Designing a minibinder for a Lactobacillales methyltransferase

The surface this binder covers joins a helix, bearing small and hydrophobic side chains, to neighboring strands with backbone groups available for hydrogen bonding. It belongs to a SAM-dependent methyltransferase related to tRNA (uracil-5-)-methyltransferase, from Lactobacillales.

Target sequence: MDISGDEDLIDAYCGVGTIGFAFAKKVKSVRGMDIIPEAIEDAKANAKRMGLSNTHYEAGKAEEIIPKWYQEGYRADALVVDPPRTGLDEKLLKTILDYKPAKMVYVSCNVSTLARDLVELSKAYKVEYIQSVDMFPHTARTEAVVKLSKK

Starting binder, 66 residues: DPPDYKRMERILEKYLQKMLKGGRMKAKNAQKFVKALALFVEFAEKADYSEEAFEKLEKAFEGVGQ

Here is the predicted structure of the unmutated complex.
């Protein structure tokens, strides 16, 4: 994923923080959020165990937390989303289109919700590439990663 | 999900797997793939599951990677 050492990253639907941790040494900071409080407590514990000093995690809805962080002066250069099978929440999608982080990575587990979300995102973003990730080797389902850049 | 929607979804999955078998869809092919996805979204929103809609969808996906 194309992230530089001077960029701030938001990891939406971060779960226990795995995706954000992969970038933590390569970016200025990582902030993650997830609606599941227990996942956020695990993310904090994992970051502490890994000795990461540039991470911040909050439990809550991405469409409420992202505007709050922007108001506080934290502006994401990159946004990573790994939504559930139902895809991006409609309010989060609107928030993304309003705030337009320069780069996005969309990790998908459901082709039909990916299609819906990409059609909307493509109104403001250019799709740079799509690649596969085989996360379920015993199924025919394809997992996809989509890189987008602001038009 | 209705059975016709599931059939259309399986077409998406089939072509996604096919297109990604060799790795990454770069920007040109990725943009074509997104346009084919837009037809899926349109037909699903209109509940247009005619054979004509399926044929248009498959033709759009067949054009990706040309």

The binder meets this surface with its first two helices and the loop between them. Each variant is made from the working design, the highest-ranked sequence so far. All structures and binding outcomes here are computational predictions, and none has been measured.

Problem: What does L12W/E13H/A27H/A30M, spread over both helices, do to the starting design?

Solution: Predicted binding is greatly reduced, and the variant is dropped. Originally, binder L12 rests on target V111 and E13 hydrogen-bonds to the T142 backbone, while A27 and A30 lie along target E128 to I130. The variant cannot be placed reliably. Larger side chains may crowd the interface, but no single replacement can be blamed.

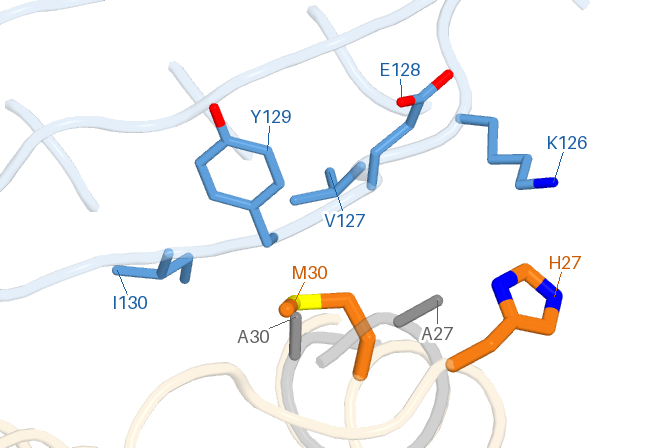
A30M and A27H near target E128, Y129 and I130, with old side chains gray, new ones orange and target residues blue. Here and below, any dashes link polar atoms that lie close in one sampled model; a bond that most other predictions lack is treated as absent in the text.

Problem: How does Y5R/E13D/L16I/L20M, all in the first helix, fare?

Solution: It ranks far lower and is discarded. The original residues reach from target S112, hydrogen-bonded by binder Y5, past V111 and T142 to the strand under binder L20. No dependable binding mode emerges for the variant, so the cause stays open, although even conservative replacements alter reach and shape.

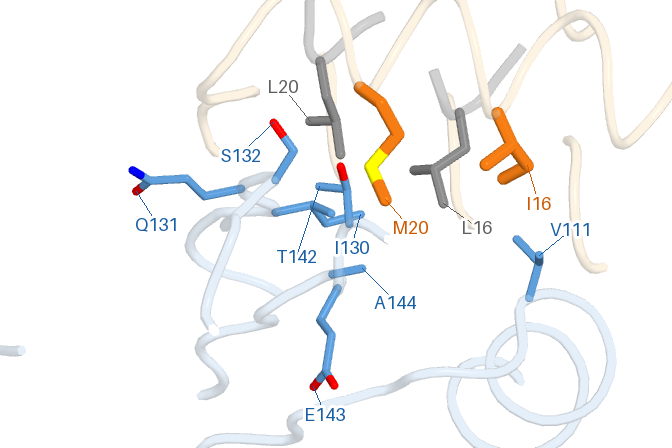
L20M and L16I with target V111, I130, S132 and T142.

Problem: What follows from A27L/Q31E, early in the second helix?

Solution: The variant is expected to be a weaker binder and is not kept. Binder A27 makes a backbone-to-backbone hydrogen bond with target E128, whereas L27 only grazes V127 and E128. Position 31 loses its faint contact, and binder A30 leaves target I130. Leucine may be too bulky for a close backbone approach, though Q31E could contribute.

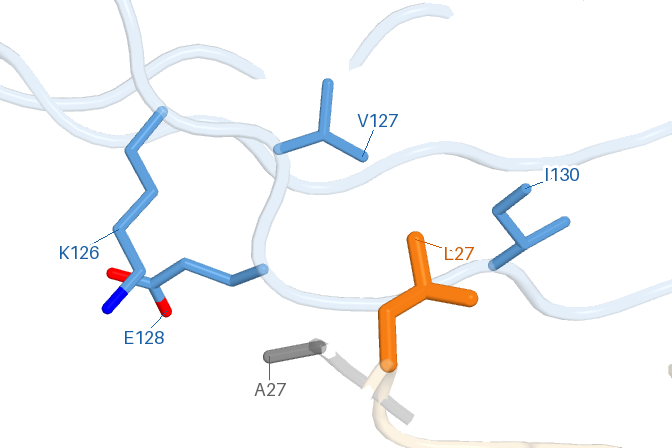
A27L beside target V127, E128 and I130.

Problem: Where does E13F/A27I/A30M/Q31D, involving both helices, rank?

Solution: It ranks far lower, so the starting design stays. Phenylalanine cannot reproduce the side-chain hydrogen bonding of binder E13, which engages target T142, and the alanines facing the target strand both grow. Either could matter, but the new complex is too uncertain to tell.

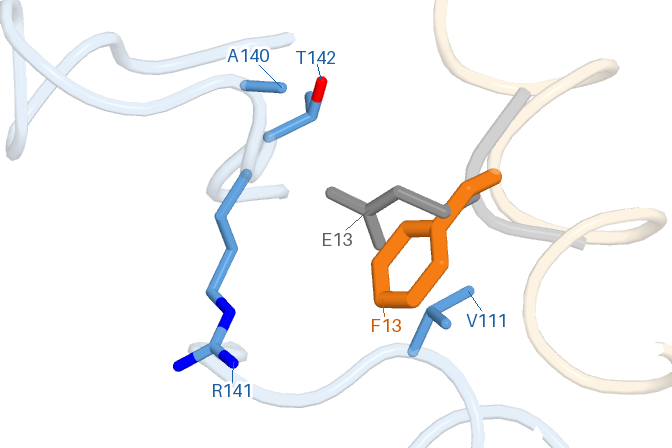
E13F, overlaid on the working design's pose, near target V111, R141 and T142.

Problem: Does R24V/F33V, in the loop and second helix, help or hurt?

Solution: It is predicted to be damaging and is set aside. Binder V24 still lies against target Y129 and Q131 but lacks arginine's hydrogen bond to Q131. Binder V33 meets target I130 more fully than F33 does. Losing arginine's reach and polar tip is a plausible cause, though the replacements are not separated.

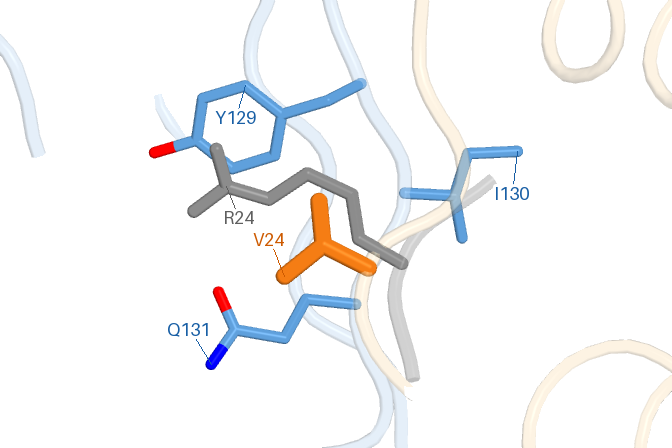
R24V with target Y129, I130 and Q131.

Problem: What is the effect of F40D, farther along the second helix?

Solution: Predicted binding is reduced, so F40 stays. Its ring covers target S112 and A115, while aspartate finds no lasting partner. Contacts gained elsewhere, including binder L37 with target L118, apparently do not compensate. These small target residues seem to leave room that a large nonpolar side chain fills well.

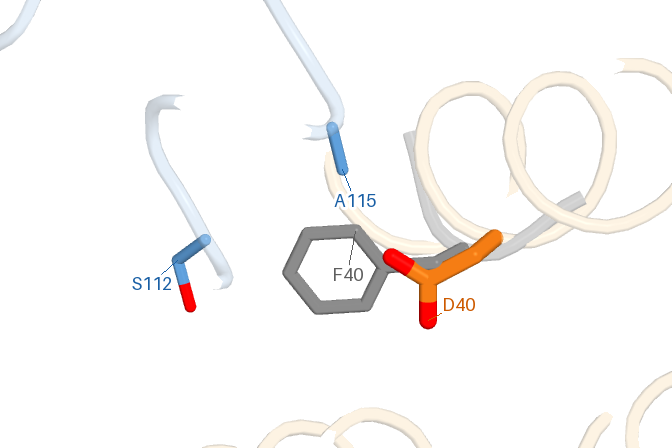
F40D opposite target S112 and A115.

Problem: How does L37V, in the same helix, compare?

Solution: It ranks lower, and leucine is retained. Both side chains touch target A115, so the contacts do not explain the difference. Valine's shorter reach or its weaker preference for helices may be responsible.

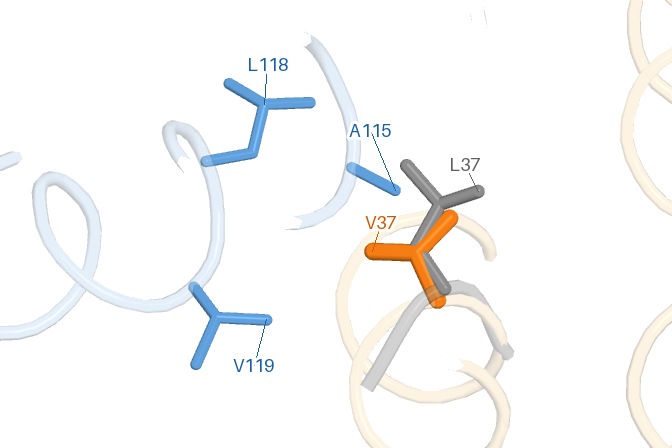
L37V near target A115, L118 and V119.

Problem: What happens with L20F/K26L, in the first helix and loop?

Solution: The variant is expected to be a much weaker binder and is dropped. Binder L20 sits against target I130, Q131 and S132, while K26 merely brushes E128 and Y129. The variant has no trustworthy placement. A rigid ring may fit poorly at position 20, but K26L cannot be excluded.

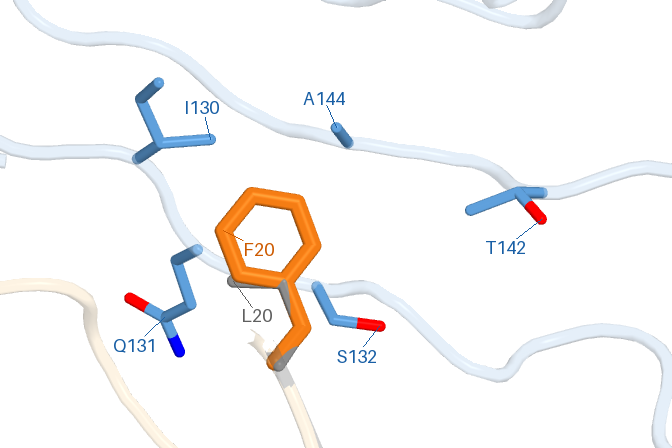
L20F among target I130, Q131, S132 and T142.

Problem: What does Y5F, near the start of the first helix, do?

Solution: Predicted binding is improved, and Y5F enters the working design. Tyrosine's hydrogen bond to target S112 gives way to a simple ring contact with that serine, and binder L37 gains contact with target L118. The hydroxyl's bond may not repay the cost of taking it out of water.

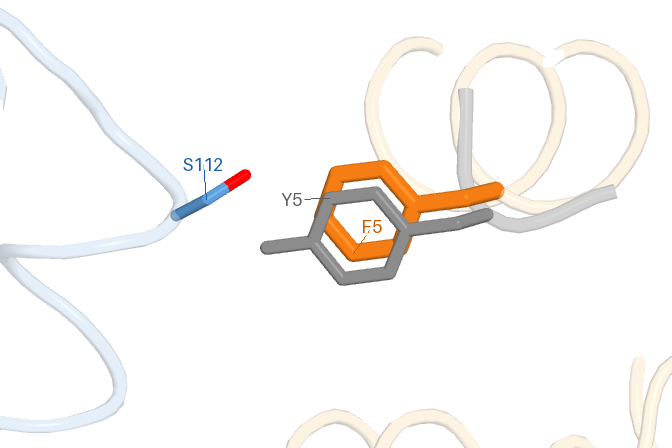
Y5F next to target S112.

Problem: How does L20M fare as a lone replacement in the first helix?

Solution: It is predicted to be damaging, so L20 remains. Methionine touches target I130, Q131 and S132 just as leucine does, leaving no explanation in the contacts. Leucine's compact, branched shape may fit this surface better than a flexible chain.

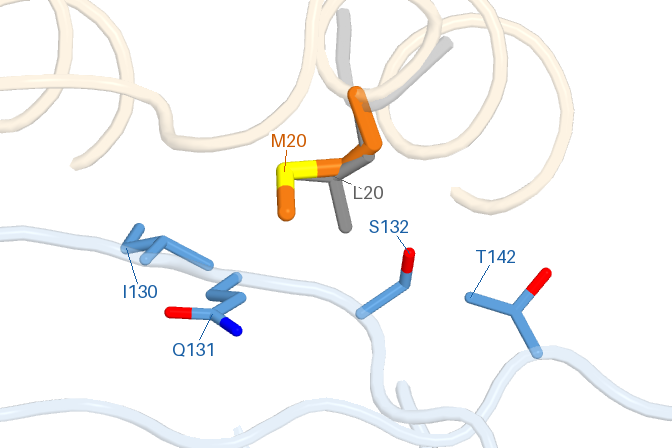
L20M with target I130, Q131, S132 and T142.

Problem: What comes of G23F in the connecting loop?

Solution: The variant ranks far lower and is discarded. Binder G23 only skims target I130, and F23 only skims I130 and Q131, so the contacts reveal little. Glycine allows backbone angles that other residues resist, and the loop may need them to turn.

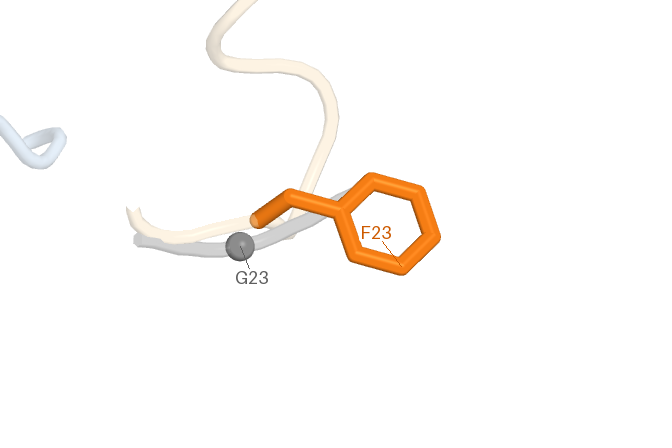
G23F in the binder, with no target residue close enough to be drawn.

Problem: Does Q17N, shortening a first-helix side chain, change the ranking?

Solution: Predicted binding is essentially unchanged, and the working design keeps Q17. Glutamine touches and hydrogen-bonds to target T142, whereas asparagine makes no persistent contact. Binder V34 meanwhile gains contact with target L118. Either the bond contributes little or that gain offsets it.

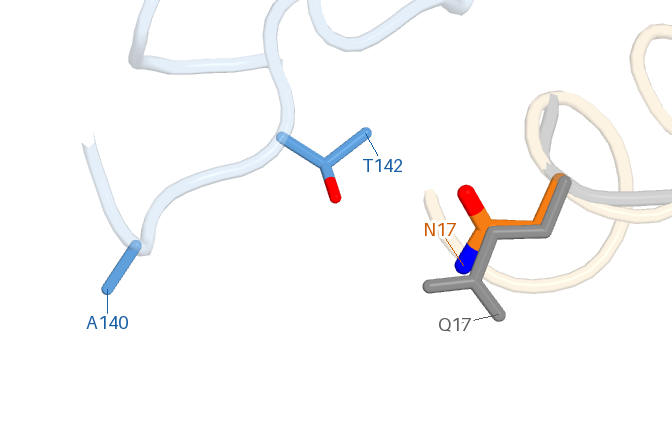
Q17N near target A140 and T142.

Problem: What is expected of L16E, also in the first helix?

Solution: It is predicted to be severely damaging and is rejected. Glutamate still touches target V111, as leucine does, but binder A27, A30 and L37 lose contacts with target E128, V127 and L118, respectively. A charge beside hydrophobic V111 is probably costly to bury and may unsettle the second helix too.

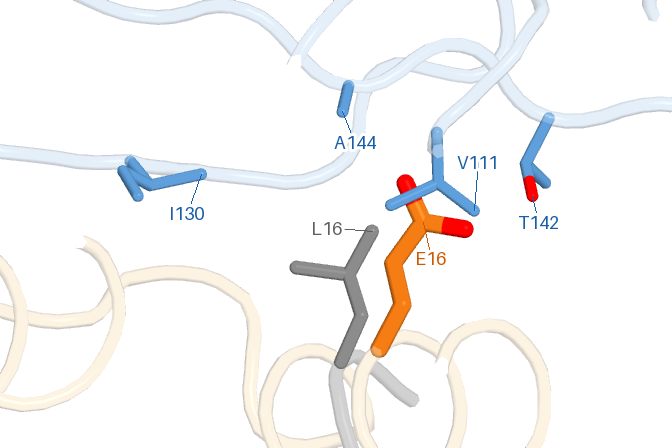
L16E among target V111, I130, T142 and A144.

Problem: How does K26E/N29Q, where the loop meets the second helix, rank?

Solution: It ranks higher, and both replacements join the working design. Binder position 26 brushes target E128 and Y129 before and after, and position 29 stays out of regular contact. The contacts do not account for the gain. An effect within the binder is possible, since acidic residues often stabilize the start of a helix.

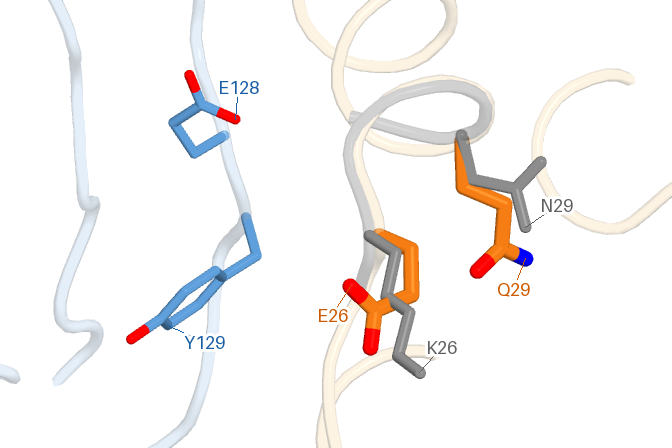
K26E and N29Q with target E128 and Y129.

Problem: What does R24D/F33I, in the loop and second helix, bring?

Solution: Predicted binding is sharply reduced, and neither replacement is kept. In the working design, R24 lies on target Y129 and Q131, and F33 on I130. The variant's position on the target is unresolved. Short, acidic aspartate may substitute poorly for arginine, but as with R24V/F33V, removing the phenylalanine could also matter.

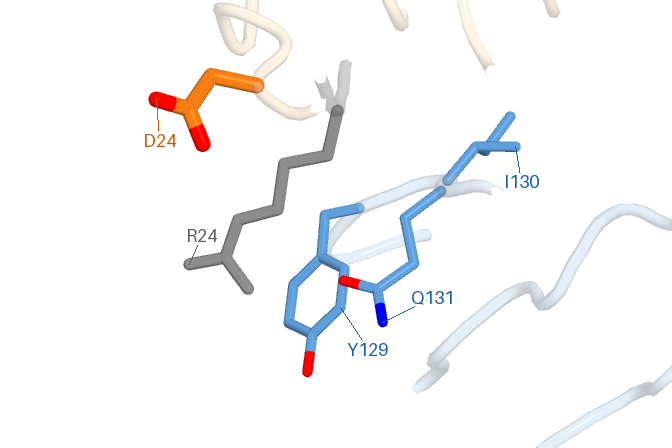
R24D, overlaid on the working design's pose, beside target Y129, I130 and Q131.

Problem: What results from D1P/K6L/L12V/K35R, at the amino terminus and in both helices?

Solution: The variant is expected to be a stronger binder and becomes the working design. Binder V12 keeps leucine's contact with target V111, while positions 1, 6 and 35 have no consistent target partner before or after. Binder L37 loses its contact with target L118. Nothing here explains the gain or singles out one replacement.

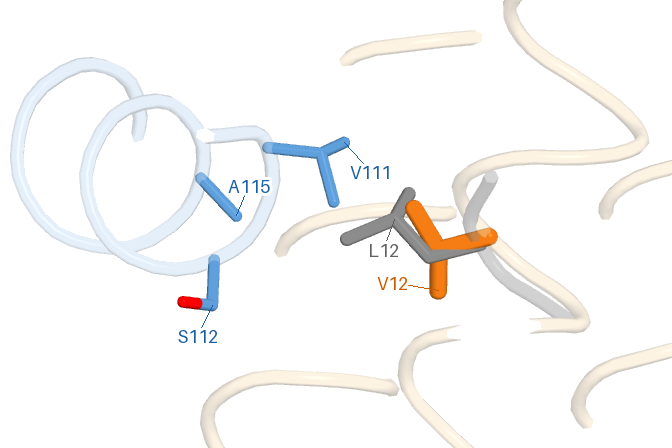
L12V near target V111, S112 and A115.

The best design overall carries D1P/Y5F/K6L/L12V/K26E/N29Q/K35R. It ranks far higher than the start, and its interface is predicted with confidence.

Final sequence: PPPDFLRMERIVEKYLQKMLKGGRMEAKQAQKFVRALALFVEFAEKADYSEEAFEKLEKAFEGVGQ

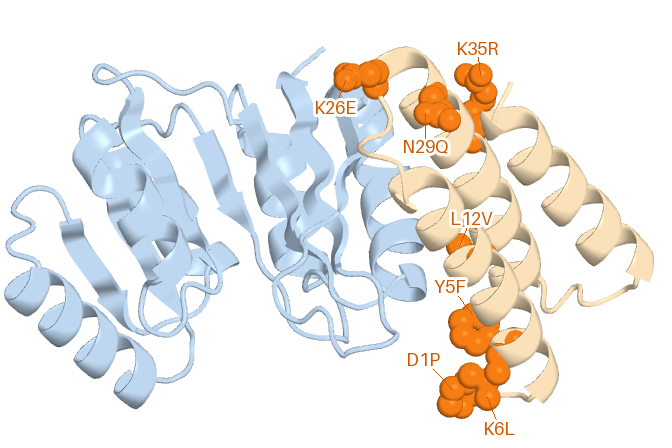
The whole final complex, with the target pale blue, the binder pale orange and side chains that differ from the start as orange spheres.

Along the target helix, the predictions favor mostly nonpolar cover. Binder F5 and F40 lie over target S112, V12 meets V111, and L37, F40 and V41 surround A115, with V41 also reaching V119. Binder E9 adds a hydrogen bond to S112. Single replacements favor phenylalanine over tyrosine at position 5, leucine over valine at 37, and hydrophobic residues over acidic ones at 16 and 40.

Along the target strand, they favor a close backbone approach. Binder M25 and A27 hydrogen-bond to the backbones of target I130 and E128, supported by L20 on I130 to S132, R24 on Y129 and Q131, A30 on I130 and V34 on V127. Leucine is preferred to methionine at binder position 20, and glycine to phenylalanine at 23, while the hydrogen bond from Q17 appears dispensable.

The predictions also argue against enlarging binder A27 and A30 or giving up R24 and F33, although that evidence comes only from combined replacements. The clearest things to avoid are an acidic side chain at position 16 and a bulky ring at position 23 of the loop.